# Redesigning a minibinder against a tail tube protein

A leucine on one of the target's strands lies at the center of this site, offering an oily side chain amid charged neighbors. The target is a tail tube protein, and the binder is a 63-residue minibinder.

Target sequence: MTASTPRKPAGGITAAAITPAGNLLRAALGADGRAEAVFRDGTLLTRLPLAEQRSSYTELSDTQAGPHRVRHTLKLVVSREAARTLFDPAFRRTAATEGLIATVTAASGERLLIGWSARLGTEQPLRLGSVSNESGVKPLDGTPIVVTLTCEDADPAPELKQQEP

Starting binder: GDILPDGPNTVEVFDKNRLVPIDIARPINPDEDLEEQFKEYGLSKKSQKAVKKYVKKLRKKNR

All structures and binding changes here come from computer predictions, not measurements.

The binder's first strand pairs with the target's strand around that leucine, Leu44, and its third helix covers the side chain. Each design changes the incumbent, the best binder so far. Residues belong to the binder unless labeled as the target's.

## Glutamate 12 to arginine, valine 13 to threonine, lysine 57 to leucine

Glu12 pairs backbones with target Leu45 and forms a salt bridge with target Arg111. Val13 contacts target Gly42 and Leu44, and Lys57 bridges to target Asp88. For this variant, we'd expect binding to be far weaker than the incumbent's. No reliable pose emerges. Arginine facing arginine and the loss of lysine's charge are plausible causes.

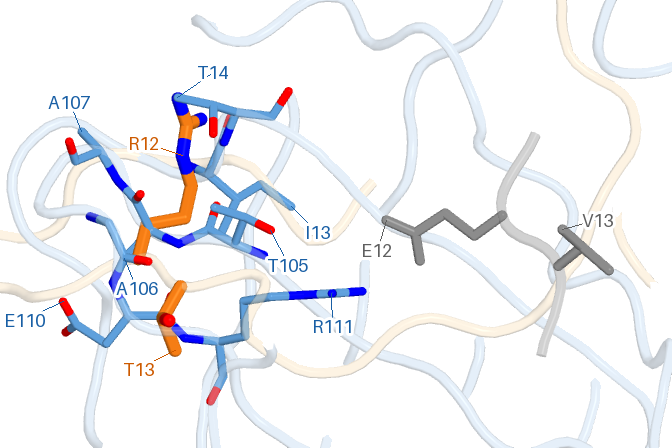
Arg12 and Thr13 laid onto the earlier pose near target Glu110 and Arg111, with old side chains gray, new ones orange and target residues blue. In every panel, a dashed line is a polar contact in that particular model; the text follows the consensus of the predictions, so the two can differ.

## Aspartate 2 to tyrosine, leucine 4 to phenylalanine, valine 11 to alanine, tyrosine 54 to phenylalanine

Asp2 grazes target Arg54, Leu4 rests against target Ala51, Ser79 and Pro144, and Val11 and Tyr54 cover target Leu44. Where these changes are made, predicted affinity drops sharply. The binder has no dependable placement, and alanine may leave target Leu44 poorly covered.

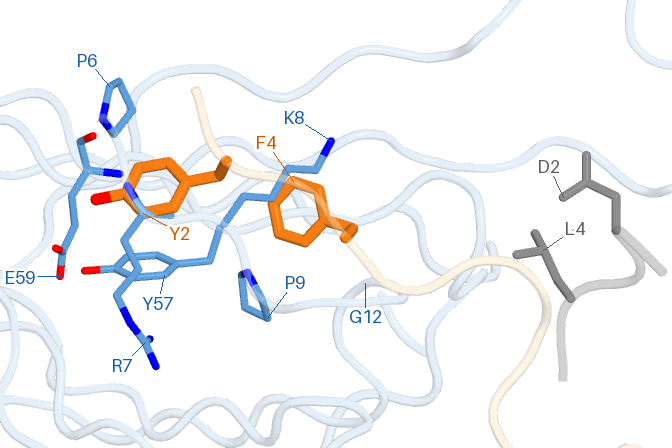
Phe4 and Tyr2 overlaid on the earlier pose, with target Arg7, Tyr57 and Glu59.

## Glycine 7 to leucine, threonine 10 to serine, tyrosine 54 to phenylalanine

Gly7 skims target Pro49, Thr10 leans on target Arg47, and Tyr54 on target Leu44. If these changes go ahead, the incumbent is predicted to be far outperformed, so all three carry forward.

Phe54 reaches target Leu44, Thr46 and Leu86, a largely nonpolar patch that may suit a ring without a hydroxyl. Ser10 hydrogen-bonds to target Arg47, while Leu7 stays marginal. Asp6 now engages target Ser79 and Glu81, and Lys61 meets target Thr85. No single change can take the credit.

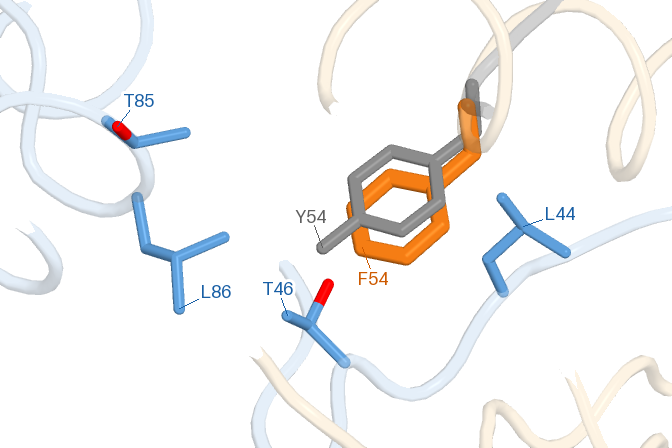
Tyrosine 54 to phenylalanine, beside target Leu44, Thr46, Thr85 and Leu86.

## Aspartate 6 to glycine, glutamate 12 to glycine, serine 47 to asparagine, lysine 61 to serine

Asp6, Glu12 and Lys61 hold the contacts just described, and Ser47 brushes target Gly42. Following these changes, the binder is predicted to bind more weakly.

Gly6 and Gly12 bond through their backbones, while Asn47 and Ser61 hydrogen-bond to target Asp41 and Thr85, respectively. However, the bridge to target Arg111 disappears, the second strand leaves target Pro165, and Asp15 nears the like-charged target Asp41. These costs probably outweigh the new bonds.

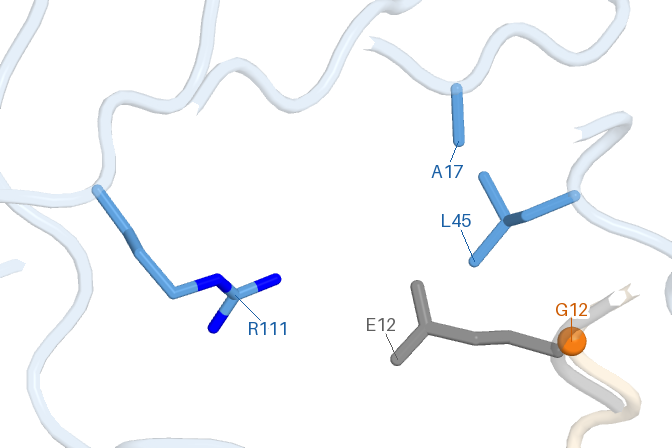
Glutamate 12 to glycine, with target Ala17, Leu45 and Arg111.

## Asparagine 17 to glycine, glutamate 36 to lysine, arginine 63 to glutamine

Asn17 lightly touches target Val38 and Gln163; the others have no lasting contact. Introduce these changes and what you get is essentially no shift in predicted binding, so the incumbent stays. Gly17 still grazes target Gln163, and Pro21 leaves target Pro165. These peripheral positions seem tolerant.

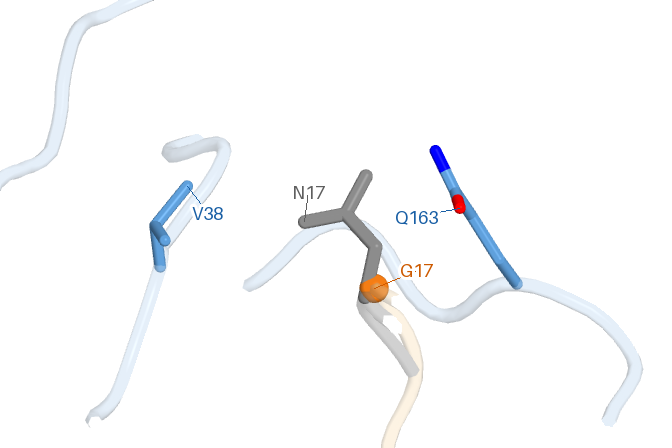
Asparagine 17 to glycine, near target Val38 and Gln163.

## Leucine 4 to threonine, proline 5 to aspartate, serine 10 to leucine, leucine 19 to lysine

Leu4 nestles among target Ala51, Val78, Ser79 and Pro144. Pro5, Ser10 and Leu19 meet target Pro49, Arg47 and Leu45, respectively. With these changes, computed affinity falls steeply. No trustworthy complex forms, perhaps because polar groups replace nonpolar contacts and serine's hydroxyl is lost.

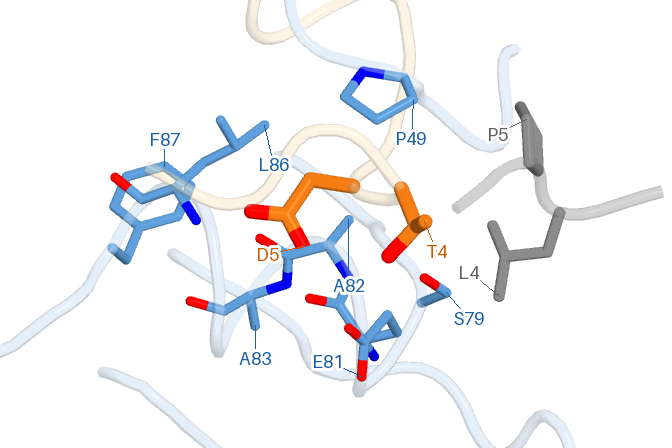
Thr4 and Asp5 placed on the earlier pose, with target Pro49, Ser79 and Glu81.

## Proline 5 to isoleucine, proline 8 to glutamate, serine 10 to threonine, valine 11 to isoleucine

Both prolines lie against target Pro49, Ser10 bonds to target Arg47, and Val11 touches target Leu44. We'd expect this variant to bind much more weakly than the incumbent. Its pose is uncertain. Proline restricts backbone motion, so removing both may loosen the loop.

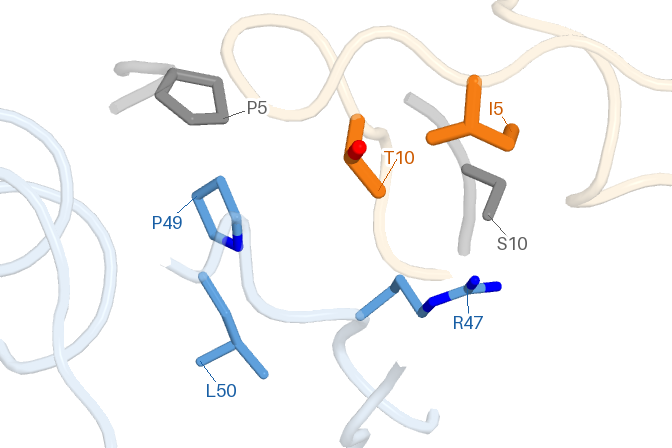
Ile5 and Thr10 superposed on the earlier pose, with target Arg47, Pro49 and Leu50.

## Glutamate 12 to aspartate, arginine 18 to leucine, lysine 61 to tryptophan

Glu12 bridges to target Arg111, Arg18 lies against target Pro165 and bonds to its backbone, and Lys61 contacts target Thr85. Where these changes are made, modeled affinity plunges. No clear pose remains. Leucine cannot supply arginine's hydrogen bond, and tryptophan may crowd the helix contact.

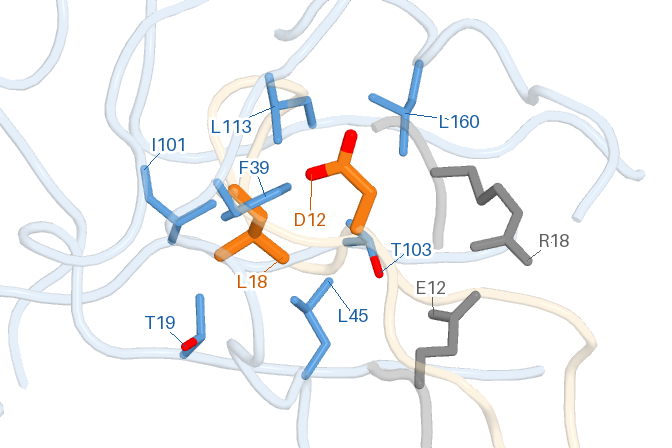
Asp12 and Leu18 laid onto the earlier pose, with target Phe39, Leu45 and Leu160.

## Asparagine 17 to methionine, phenylalanine 54 to leucine, asparagine 62 to aspartate

Asn17 is peripheral, Phe54 covers target Leu44, Thr46 and Leu86, and Asn62 makes no regular contact. If these changes go ahead, the incumbent is expected to be much the better binder. The variant lacks a convincing placement. Leucine may underfill the patch, and aspartate could repel target Glu81.

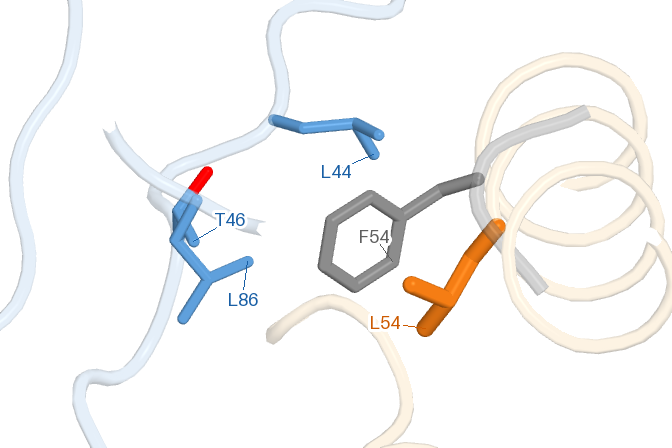
Phenylalanine 54 to leucine, overlaid on the earlier pose beside target Leu44, Thr46 and Leu86.

## Leucine 7 to lysine, arginine 18 to lysine, serine 47 to threonine, valine 51 to tryptophan

Arg18 bonds to target Pro165, while Leu7, Ser47 and Val51 just brush target Pro49, Gly42 and Leu44, respectively. Following these changes, the binder is predicted to bind far more weakly. With no reliable pose, the cause is unclear, though tryptophan may be too bulky beside target Leu44.

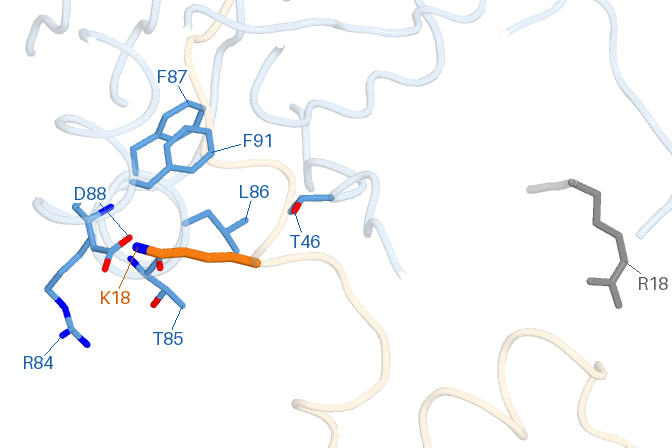
Arginine 18 to lysine, placed on the earlier pose, with target Thr85, Leu86 and Asp88.

## Serine 10 to glycine, lysine 46 to glutamate, asparagine 62 to phenylalanine

Ser10 bonds to target Arg47, Lys46 rests against target Asp41, and Asn62 is unengaged. Introduce these changes and what you get is a decline in predicted binding.

Gly10 pairs backbones with target Arg47, and Phe62 reaches target Glu81 and Thr85. Glu46 hardly meets target Asp41, as like charges would suggest, and the second strand loses contacts with target Leu45 and Pro165. The losses apparently dominate.

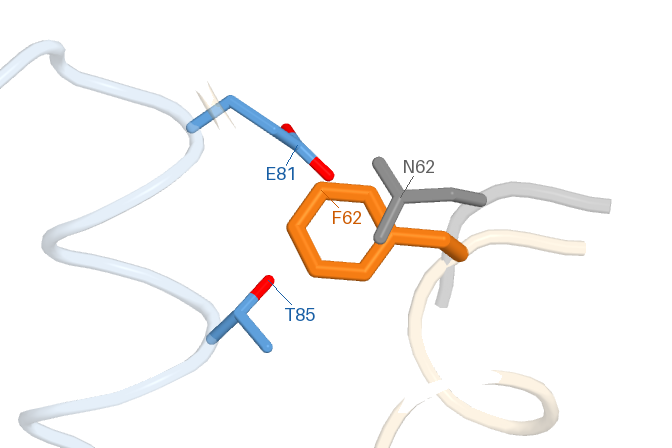
Asparagine 62 to phenylalanine, beside target Glu81 and Thr85.

## Leucine 4 to phenylalanine, leucine 7 to tyrosine, valine 13 to phenylalanine, asparagine 17 to glycine

Leu4 occupies its pocket, Val13 contacts target Gly42 and Leu44, and Leu7 and Asn17 are marginal. With these changes, predicted affinity falls a long way.

Phe4 trades target Val78 for Gly142, and Phe13 trades target Gly42 for Thr43. Ala50 leaves target Leu44, and Val20 and Pro21 leave target Pro165. The larger rings may push the binder out of its close fit.

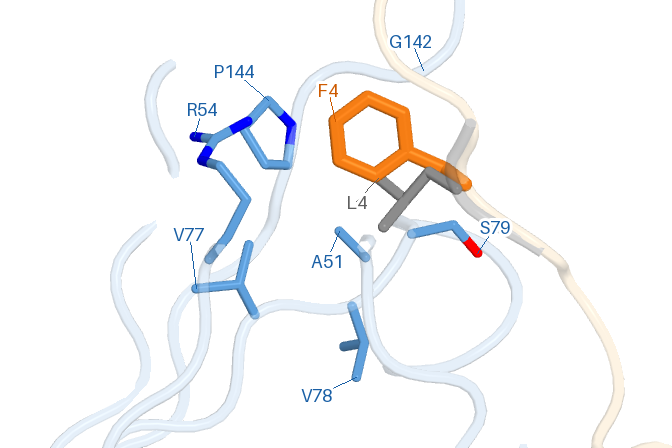
Leucine 4 to phenylalanine, among target Ala51, Val78, Ser79, Gly142 and Pro144.

## Leucine 4 to isoleucine, arginine 18 to serine, leucine 19 to phenylalanine, asparagine 62 to phenylalanine

Leu4 sits in its pocket, Arg18 and Leu19 meet target Pro165 and Leu45, respectively, and Asn62 is free. For this variant, we'd expect far weaker binding than the incumbent's. It finds no dependable pose. Isoleucine's different branching or serine's short reach could contribute.

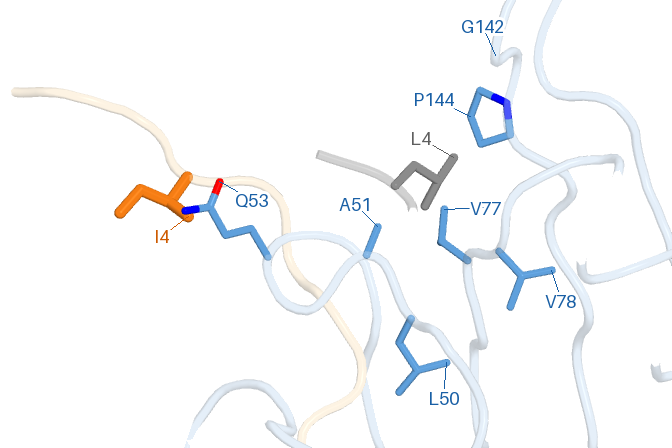
Leucine 4 to isoleucine, superposed on the earlier pose near target Ala51, Val78 and Pro144.

## Isoleucine 28 to leucine, proline 30 to glycine, asparagine 62 to histidine, arginine 63 to glutamine

None of these residues touches the target consistently. Where the changes are made, predicted affinity climbs, and all four enter the incumbent.

His62 lies against target Glu81 and hydrogen-bonds to it, while Lys61 gains a bond to the backbone of target Thr85. Histidine can donate a hydrogen bond to a carboxylate, making it the likeliest contributor. The other changes remain off the interface but could act through the fold.

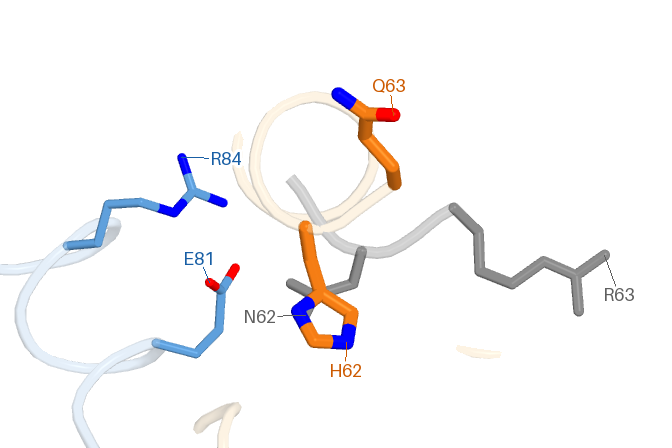
Asparagine 62 to histidine and arginine 63 to glutamine, with target Glu81 and Arg84.

## Valine 13 to isoleucine, arginine 18 to tryptophan, leucine 19 to glutamine

Val13 contacts target Gly42 and Leu44, Arg18 target Pro165, and Leu19 target Leu45. If these changes go ahead, the incumbent is predicted to remain by far the better binder.

Ile13 keeps valine's partners, Trp18 spreads along target Gln163 to Pro165, and Gln19 adds a backbone bond to target Gln163. Yet Leu4 loses target Val78, and Val20 and Pro21 lose target Pro165. The contacts do not fully explain so large a drop.

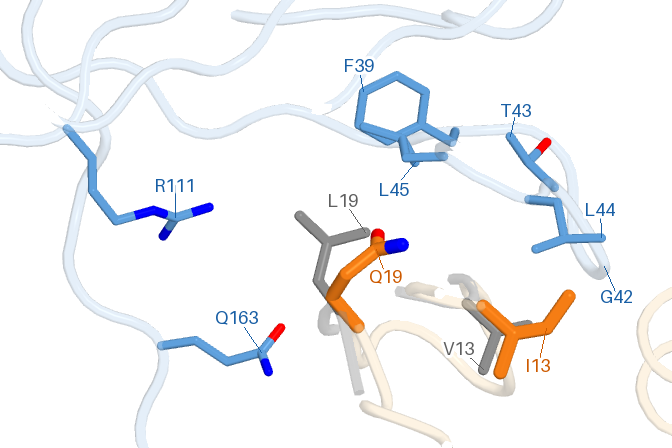
Leucine 19 to glutamine and valine 13 to isoleucine, with target Gly42, Leu44, Leu45 and Gln163.

## Leucine 7 to glycine, valine 20 to isoleucine, arginine 26 to glycine

Leu7 skims target Pro49, Val20 rests on target Pro165, and Arg26, in the first helix, has no steady partner. Following these changes, the binder is expected to bind more weakly.

Ile20 and Pro21 lose target Pro165, Leu4 loses target Val78, and Val11 loses target Leu44, although Asp6 gains a backbone bond to target Ala82. The glycines may loosen the loop and helix.

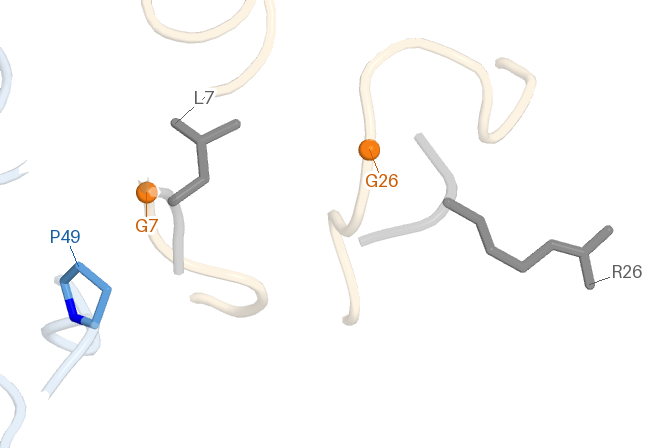
Leucine 7 to glycine and arginine 26 to glycine, with target Pro49.

## Aspartate 6 to tyrosine, leucine 7 to lysine, valine 51 to tyrosine

Asp6 bonds to target Ser79 and touches target Glu81, while Leu7 and Val51 are marginal. Introduce these changes and what you get is a large decline in modeled binding.

Tyr6 moves onto target Ala51, Val78 and Ser79, and Lys7 pairs backbones with target Leu50. Leu4 loses target Val78 and Ser79, and Pro5 loses target Pro49. Tyrosine seems to displace leucine, rearranging the loop.

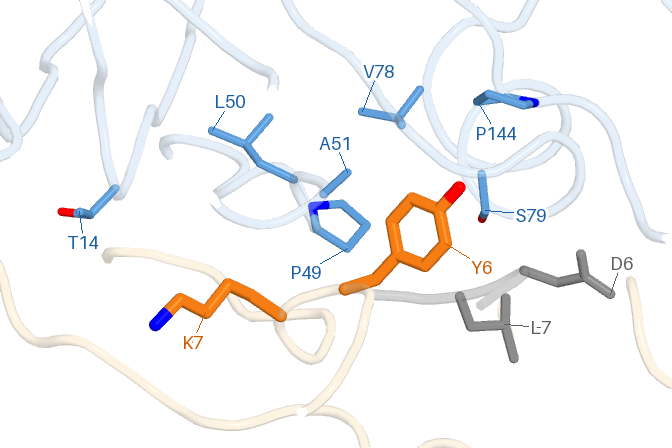
Tyr6 and Lys7 with the old binder laid onto the new pose, near target Leu50, Ala51, Val78 and Ser79.

## Leucine 4 to tryptophan, glutamate 12 to aspartate, valine 13 to methionine, histidine 62 to asparagine

Leu4 fills its pocket, Glu12 bridges to target Arg111, Val13 meets target Gly42 and Leu44, and His62 bonds to target Glu81. With these changes, computed affinity falls.

Trp4 and Met13 touch more of the target, and Asp12 bridges to target Arg47 and Arg111. But Asn62 is disengaged, and Pro8, Leu19 and Val20 lose contacts. Local gains apparently cannot offset these scattered losses.

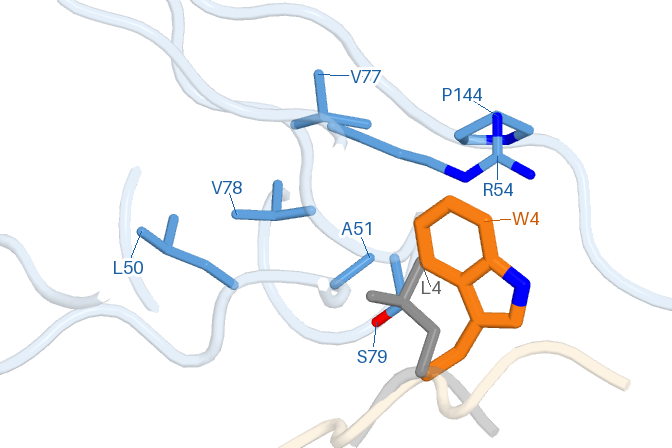
Leucine 4 to tryptophan, among target Ala51, Arg54, Val77, Val78, Ser79 and Pro144.

## What this target wants from a binder

The best design carries Leu7, Ser10, Leu28, Gly30, Phe54, His62 and Gln63. It is predicted to bind far better than the starting binder, with a confidently modeled interface.

Final binder: GDILPDLPNSVEVFDKNRLVPIDIARPLNGDEDLEEQFKEYGLSKKSQKAVKKFVKKLRKKHQ

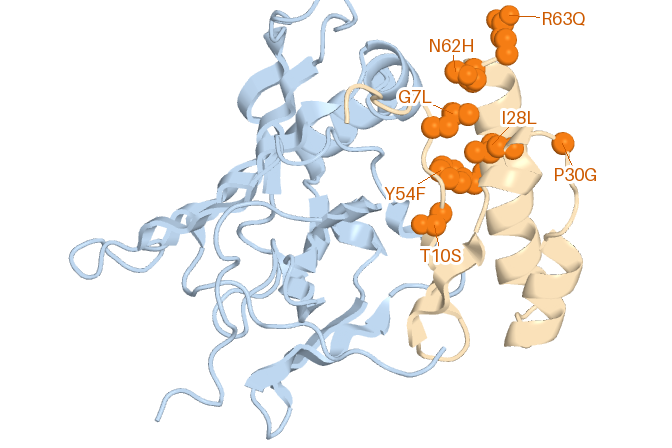
The final complex, with the target pale blue, the binder pale orange and side chains that differ from the start as orange spheres.

The predictions favor a first strand paired through Glu12 and Phe14 with target Gly42, Thr43 and Leu45, with an acid at position 12 facing target Arg111. Around target Leu44, they favor compact nonpolar Val11, Val13 and Ala50, together with the ring of Phe54.

In the first loop, they favor leucine at position 4, prolines against target Pro49, and Asp6 bonding to target Ser79. The second strand does best with Leu19 on target Leu45 and with Arg18, Val20 and Pro21 beside target Pro165. On the third helix, Lys46, Lys61 and His62 suit the acidic target Asp41, Asp88 and Glu81, respectively.

Because changes come in groups, each preference is an inference. Overall, the predictions argue against like charges facing each other, extra bulk at positions 4, 6, 13 and 51, and new contacts gained at the expense of established ones.